Interviewer: The target is the E3 ubiquitin-protein ligase TRIM7-like, from Sauria: MNCGFGLRQATVSQLQSSHLKNGHKNVTLDPDTANPYLILSEDRKSVRDGEVRRRLPNNPERFDTHGDVLGCEGFTSGRHFWEVIVGREEGWGVGVARKSVKRKGDLGFDTTEGIWGLGKWDGGYKLCSPYEDPVPSEEPERIRVTLNCEGRRVSFYDADTAALLHADTAAPFSGETLQPYFYVSEKANLRLS

The starting design is a 63-residue minibinder: MPREKIRVYERDKERLFELFYDALDLLERRGYAIEDMEARRVRPDDPEGEGYVFIIEVSRRER

Structure prediction before any mutation:
């Protein structure tokens, strides 16, 4: 074919006439997966790091080392989003994880572990390895996590400004069920909104 | 390989979020490589005034 390249106005018009929608998910936290230091609200919509380890079962699905917890619902298809109020404190992470993610022992913030996440600690915003860390022009207080299962994409936006913080172009989900993923430490308090 | 930009404006933030994924999927299916991406609120000196925009820079590999 010819060496020229260009997008047609008709292609742009097709995109703008699309009726595909992302589904807003009412995510709740799964207390059976919560690290024993975590304190979940009664409505299972917020989580913070506590000072005292709770006496909870050491069931196989419970994270035992760091302040991790999963959302209850898993996704295998469709387009979904949820928003997390992260506030201004650091010591948090949000994203998705494979259902098979390791529960016992250290869990790296790394896509090879089966986590696709955005967090804040050590004075900055972090993406799971191997992605480059973002430097937002404004500090987001509410993060939109958007999951496109068929497109194999996880995206993070500042939910207030629509600023794109990160988007995968072909995440290797490996055909597995994905669950909302959360991490808290220190002073952070996450709330699903 | 020459690069081109697609720029899409929406008044509605939720519509912008929806179209962004559609745009990435469509461009990849049509053989474009995604070179760069941006989404944000419009700035005062943008032609639209208020609302939201995403910008995707693409190139097409020769077949």
């Amino acid at each position: 074919m010819n060496c020229g390249f260009g997008l047609r106005q008709a292609t742009v018009s097709q995109l703008q006439s699309s009726h595909l929608k992302n589904g807003h998910k009412n995510v709740t936290l799964d207390p059976d997966t919560a690290n024993p230091y975590l304190i979940l609200s009664e409505d299972r919509k917020s989580v913070r790091d506590g000072e005292v380890r709770r006496r909870l079962p050491n069931n196989p699905e419970r994270f035992d080392t760091h302040g991790d917890v999963l959302g209850c619902e898993g996704f295998t298809s469709g387009r979904h989003f949820w928003e997390v109020i992260v506030g201004r404190e650091e010591g948090w992470g949000v994203g998705v994880a494979r259902k098979s993610v390791k529960r016992k022992g250290d869990l790296g913030f790394d896509t090879t572990e089966g986590i696709w996440g955005l967090g804040k600690w050590d004075g900055g915003y972090k993406l799971c390895s191997p992605y480059e860390d973002p430097v937002p022009s404004e500090e987001p207080e509410r993060i939109r996590v958007t999951l496109n299962c068929e497109g194999r994409r996880v995206s993070f936006y500042d939910a207030d400004t629509a600023a794109l913080l990160h988007a995968d172009t072909a995440a290797p989900f490996s055909g597995e069920t994905l669950q909302p993923y959360f991490y808290v430490s220190e002073k952070a308090n996450l709330r699903l909104s | 390989m020459p690069r081109e930009k697609i720029r899409v404006y929406e008044r509605d933030k939720e519509r912008l979020f929806e179209l962004f994924y559609d745009a990435l999927d469509l461009l990849e299916r049509r053989g474009y490589a995604i070179e760069d991406m941006e989404a944000r609120r419009v700035r005062p000196d943008d032609p639209e005034g208020e609302g939201y925009v995403f910008i995707i820079e693409v190139s097409r590999r020769e077949r």

Where do they meet?

Designer: Mainly along the binder's first helix and second strand. These cover target strands carrying Arg79, Arg144, Arg153 and Tyr157, nearby loops, and a helix around Leu15. All structures and outcomes here are predictions, not experimental measurements.

Interviewer: Binder Arg15, in the helix, hydrogen-bonds to the backbone of target Gln16 and Ser18. How does p.Arg15Ser affect complex formation?

Designer: It is predicted to be disfavoured. Serine makes no lasting contact, probably being too short to reach that backbone.

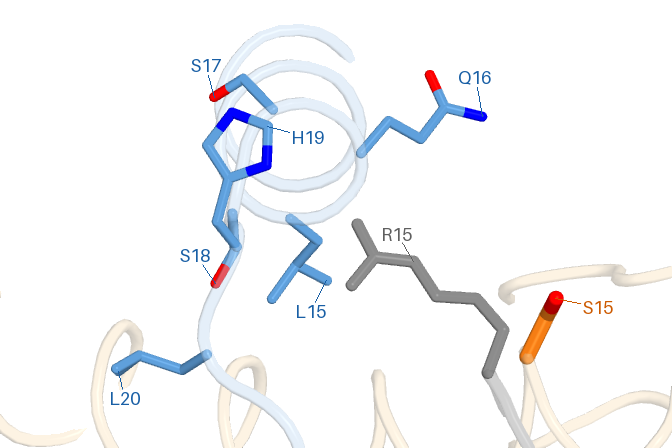
The change p.Arg15Ser near target Gln16 and Ser18, with the old side chain gray, the new one orange and the target's residues blue. Throughout, dashed lines are the polar contacts of just the one model drawn; a bond that most other predictions lack is treated as absent in the text.

Interviewer: Binder Lys5, in the first strand, has no stable target partner. Would p.Lys5Asn strengthen the grip?

Designer: No, predicted binding stays roughly where it was. A backbone hydrogen bond to target Arg8 appears but seems to add little, and lysine stays.

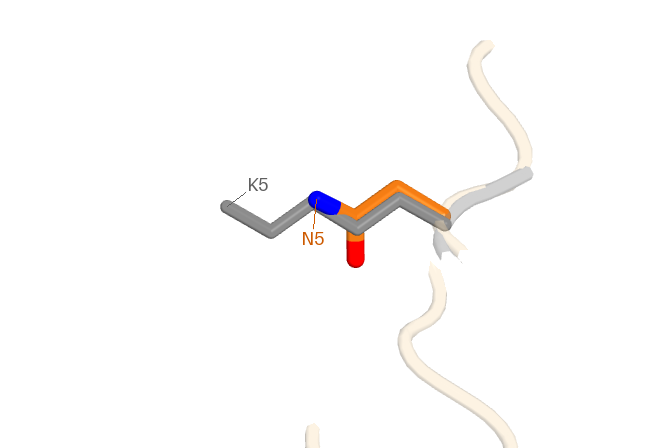
The change p.Lys5Asn, with no target residue near enough to draw.

Interviewer: In the binder's helix, Leu24 rests against target Arg153. What does p.Leu24Ala do to the interaction?

Designer: It is predicted to loosen it greatly. The mutant has no reliable placement on the target, suggesting that leucine's bulk helps seat the helix.

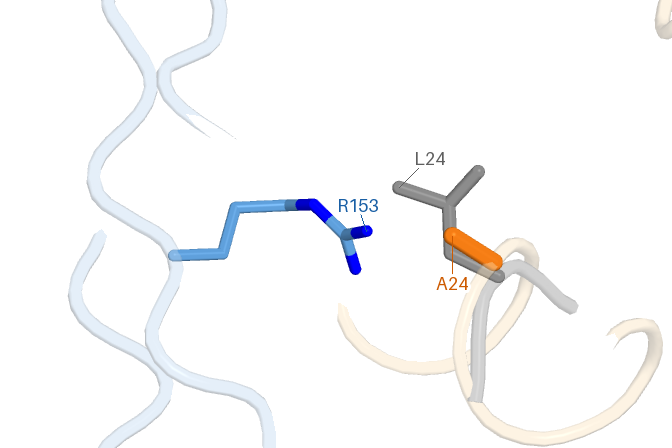
The change p.Leu24Ala beside target Arg153.

Interviewer: A turn along, binder Glu28 forms a salt bridge with that same arginine. Is p.Glu28His worth it?

Designer: Probably not; binding is predicted to fall. Histidine holds no target contact, and losing the charge pair is the likely cost.

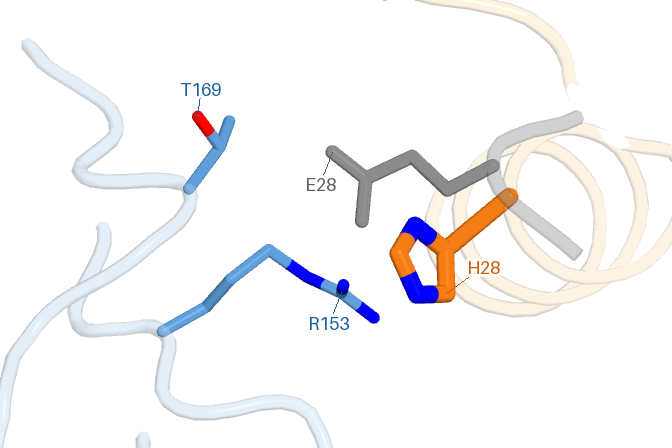
The change p.Glu28His with target Arg153 and Thr169.

Interviewer: Binder Tyr32, in the second strand, lies against target Leu7. Would p.Tyr32Arg bind any differently from the parent?

Designer: Essentially no differently, by prediction. Arginine only grazes Leu7, so that packing seems dispensable. The starting design remains the parent.

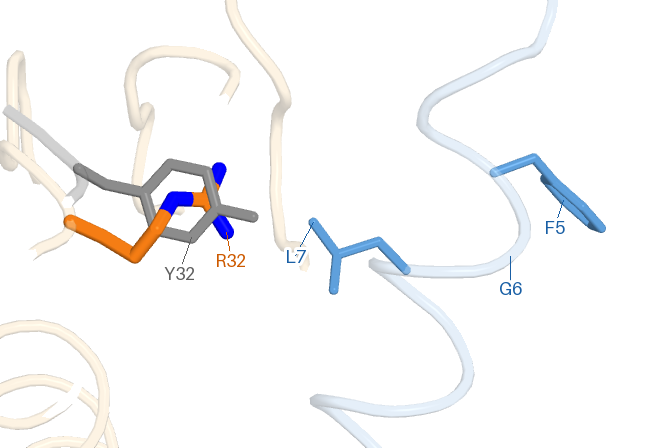
The change p.Tyr32Arg near target Phe5, Gly6 and Leu7.

Interviewer: In the binder's helix, Glu18 touches target Lys21 and Asn22, and its backbone bonds to target Arg79. Is p.Glu18Asp expected to enhance or reduce affinity?

Designer: It is expected to enhance it, and this mutant becomes the parent. Aspartate keeps the Lys21 and Arg79 contacts and hydrogen-bonds to the side chain and backbone of target Asn22. The shorter acid apparently fits this loop better. Binder Phe17 also gains a backbone bond to that asparagine.

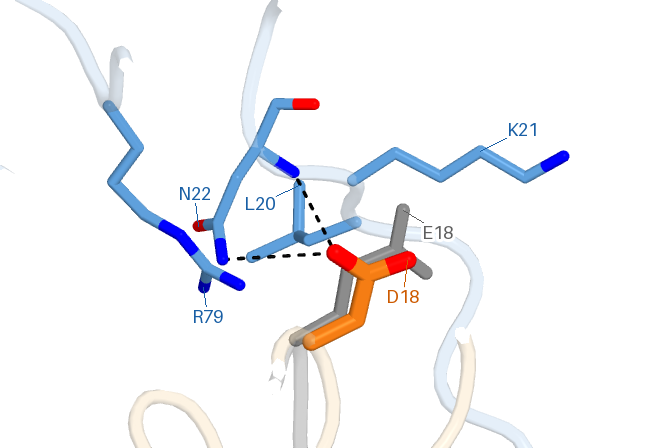
The change p.Glu18Asp among target Lys21, Asn22 and Arg79.

Interviewer: Binder Ile34, in the second strand, now meets target Thr169. Predict the effect of p.Ile34His on complex formation.

Designer: It is predicted to be strongly disfavoured, with no dependable bound arrangement. A polar ring may be a poor fit where an aliphatic side chain sat.

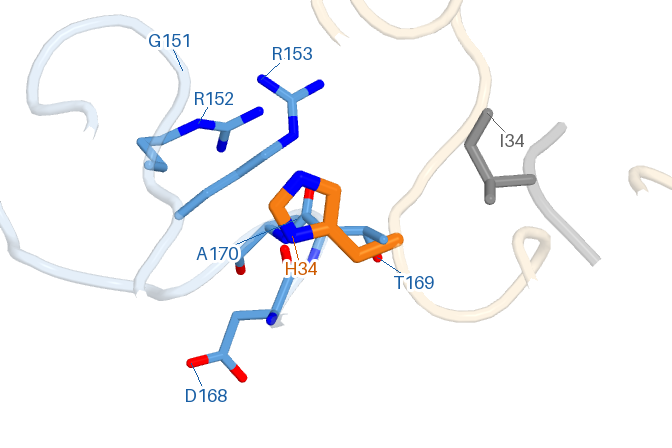
The change p.Ile34His, overlaid on the parent's pose, near target Arg153 and Thr169.

Interviewer: Back to binder Leu24, against target Arg153. Would p.Leu24Glu strengthen the grip?

Designer: No, the modelled grip is much weaker. Glutamate does form a salt bridge with Arg153, but binder Tyr21 loses its hydrogen bonds to target Ser155, and binder Phe20 leaves target Leu164. A charge here may unsettle the neighbouring packing.

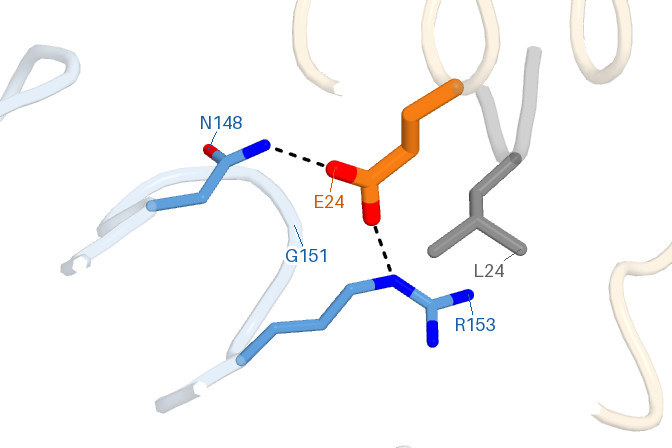
The change p.Leu24Glu with target Asn148, Gly151 and Arg153.

Interviewer: And binder Ile34, on target Thr169: what does p.Ile34Val do?

Designer: Nothing notable; the interaction is predicted to hold, and isoleucine stays. Valine loses the Thr169 contact, so a compact, nonpolar shape probably matters more than that particular touch.

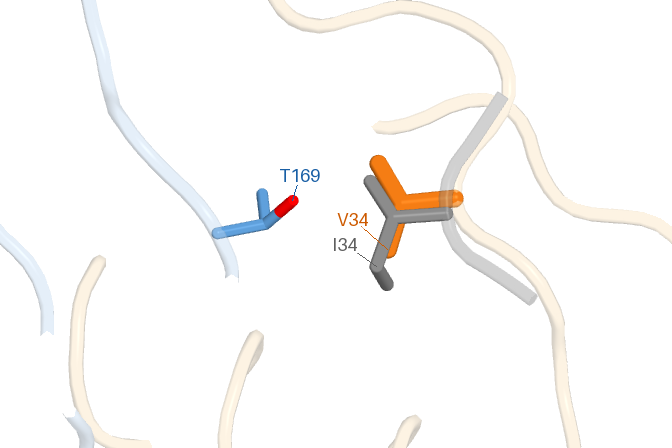
The change p.Ile34Val near target Thr169.

Interviewer: In the binder's helix, Asp22 hydrogen-bonds to target Ser18, touches Leu20 and forms a salt bridge with Arg79. Is p.Asp22Asn worthwhile?

Designer: Probably, yes. A gain in binding is predicted, and the change is carried forward. Asparagine hydrogen-bonds to target Ser18, Arg79 and the Leu20 backbone. Its amide can donate as well as accept, which may outweigh the lost salt bridge.

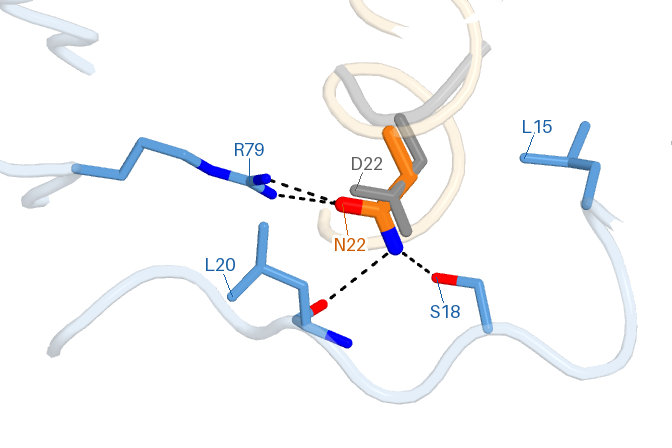
The change p.Asp22Asn among target Ser18, Leu20 and Arg79.

Interviewer: Binder Met37, in the second strand, lies across target Ala167 and Thr169. How does complex formation fare with p.Met37Pro?

Designer: It is predicted to be heavily disfavoured. Proline touches target Leu164 instead, and binder Tyr21 loses some contact with target Ser155. Proline's rigid ring and missing amide hydrogen may distort the strand.

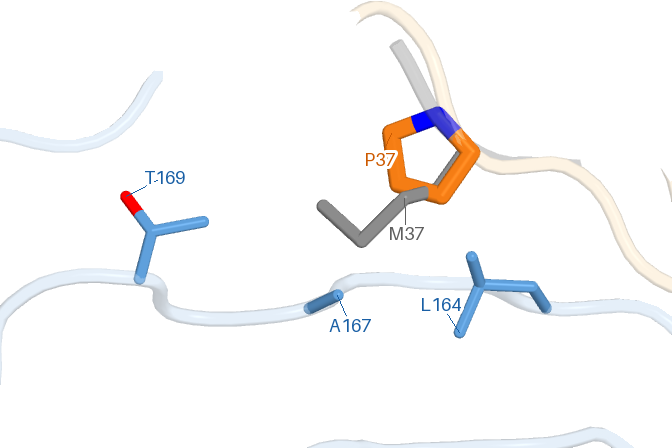
The change p.Met37Pro with target Leu164, Ala167 and Thr169.

Interviewer: In this parent, binder Tyr32 touches target Leu7 and bonds to the Gly6 backbone. Would p.Tyr32Gly bind differently?

Designer: No real difference is predicted, so it is not adopted. Glycine hardly reaches Leu7, again suggesting that the ring contributes little.

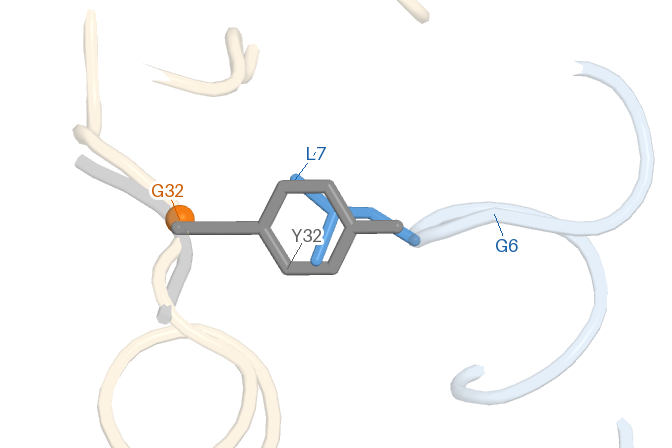
The change p.Tyr32Gly beside target Gly6 and Leu7.

Interviewer: Binder Met37 still spans target Ala167 and Thr169. Should p.Met37Ile enhance or reduce affinity?

Designer: It is expected to reduce it. Isoleucine contacts target Leu164 and Ala167, while binder Asp25 loses its hydrogen bond to target Asn148. Methionine's flexible, unbranched chain may follow this surface better.

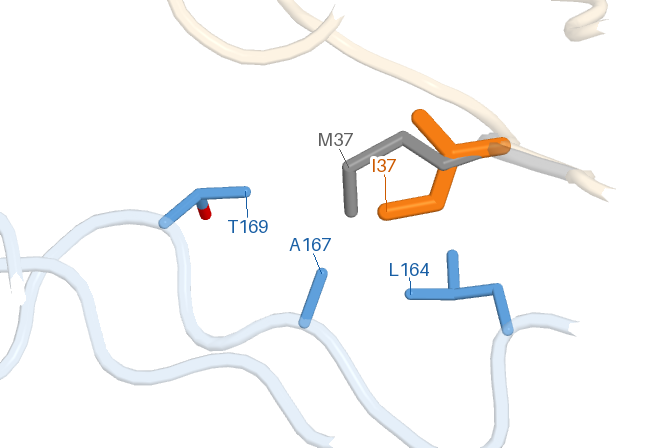
The change p.Met37Ile with target Leu164, Ala167 and Thr169.

Interviewer: In the binder's helix, Tyr21 nestles among target Arg79, Thr146, Asn148, Arg153 and Ser155, hydrogen-bonding to Thr146 and Ser155. Would p.Tyr21Glu strengthen the grip?

Designer: Yes, predicted binding strengthens, making this the parent. Glutamate still touches target Arg79, hydrogen-bonds to Asn148 and forms a salt bridge with Arg153. An acid plausibly suits this arginine-flanked spot well enough to repay the ring's lost contacts.

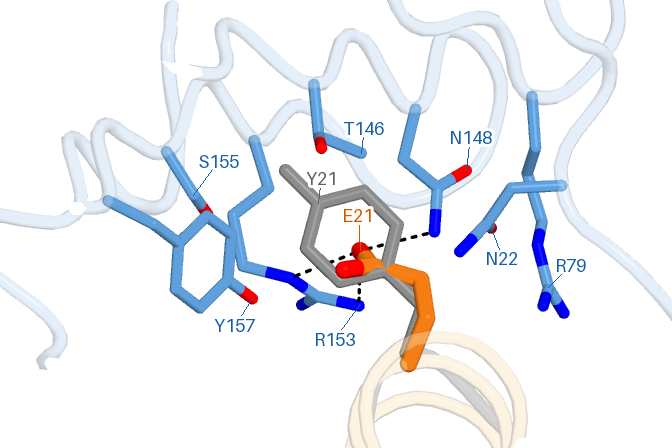
The change p.Tyr21Glu among target Arg79, Asn148, Arg153 and Ser155.

Interviewer: With binder Leu24 still against target Arg153, what does p.Leu24His do?

Designer: It loosens the modelled interaction, so leucine stays. Histidine both touches Arg153 and hydrogen-bonds to it. Taken with alanine and glutamate, this suggests the position needs nonpolar bulk more than a polar partner for the arginine.

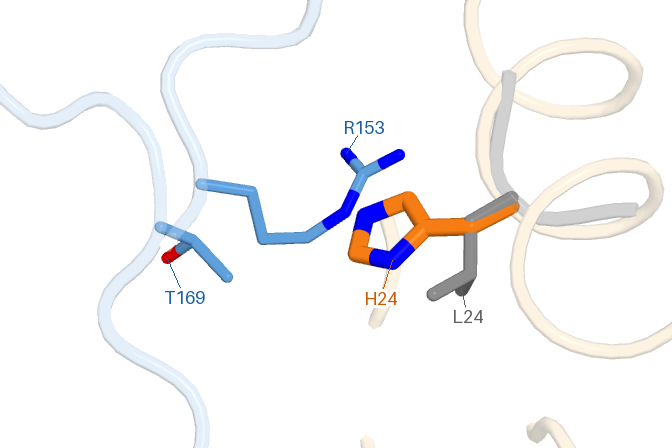
The change p.Leu24His near target Arg153 and Thr169.

Interviewer: Which design is best overall?

Designer: The one combining p.Glu18Asp, p.Tyr21Glu and p.Asp22Asn. Its interface is confidently modelled, and it is predicted to bind far better than the start: MPREKIRVYERDKERLFDLFENALDLLERRGYAIEDMEARRVRPDDPEGEGYVFIIEVSRRER

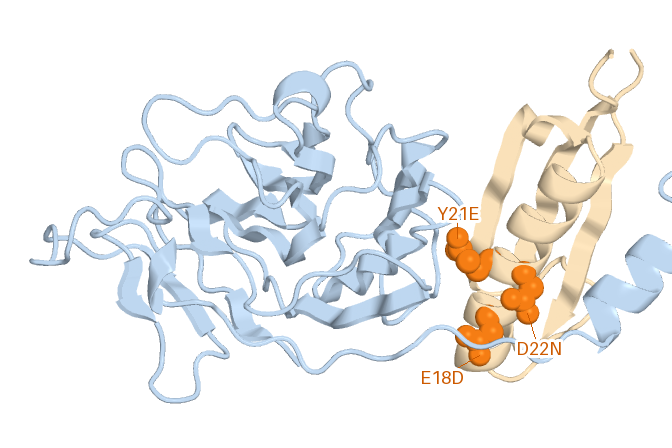
The final complex, with the target pale blue, the binder pale orange and the side chains that differ from the start as orange spheres.

Interviewer: What does this target want from a binder?

Designer: The predictions favour a helix with well-placed polar groups: a short acid at binder position 18 for target Asn22, an amide at 22 for target Ser18, Leu20 and Arg79, and acids at 21 and 28 for target Arg153. They also prefer arginine to serine at 15.

For nonpolar support, they favour binder Leu24, Met37, and isoleucine or valine at 34. Binder Phe17 and Phe20 sit against target Tyr157, though no mutant tests them. Binder positions 5 and 32 look tolerant.

They argue against small or polar residues at 24, histidine at 28 or 34, and proline or isoleucine at 37. A new salt bridge alone is no guarantee: glutamate reaches target Arg153 from both 21 and 24, yet improves predicted binding only at 21.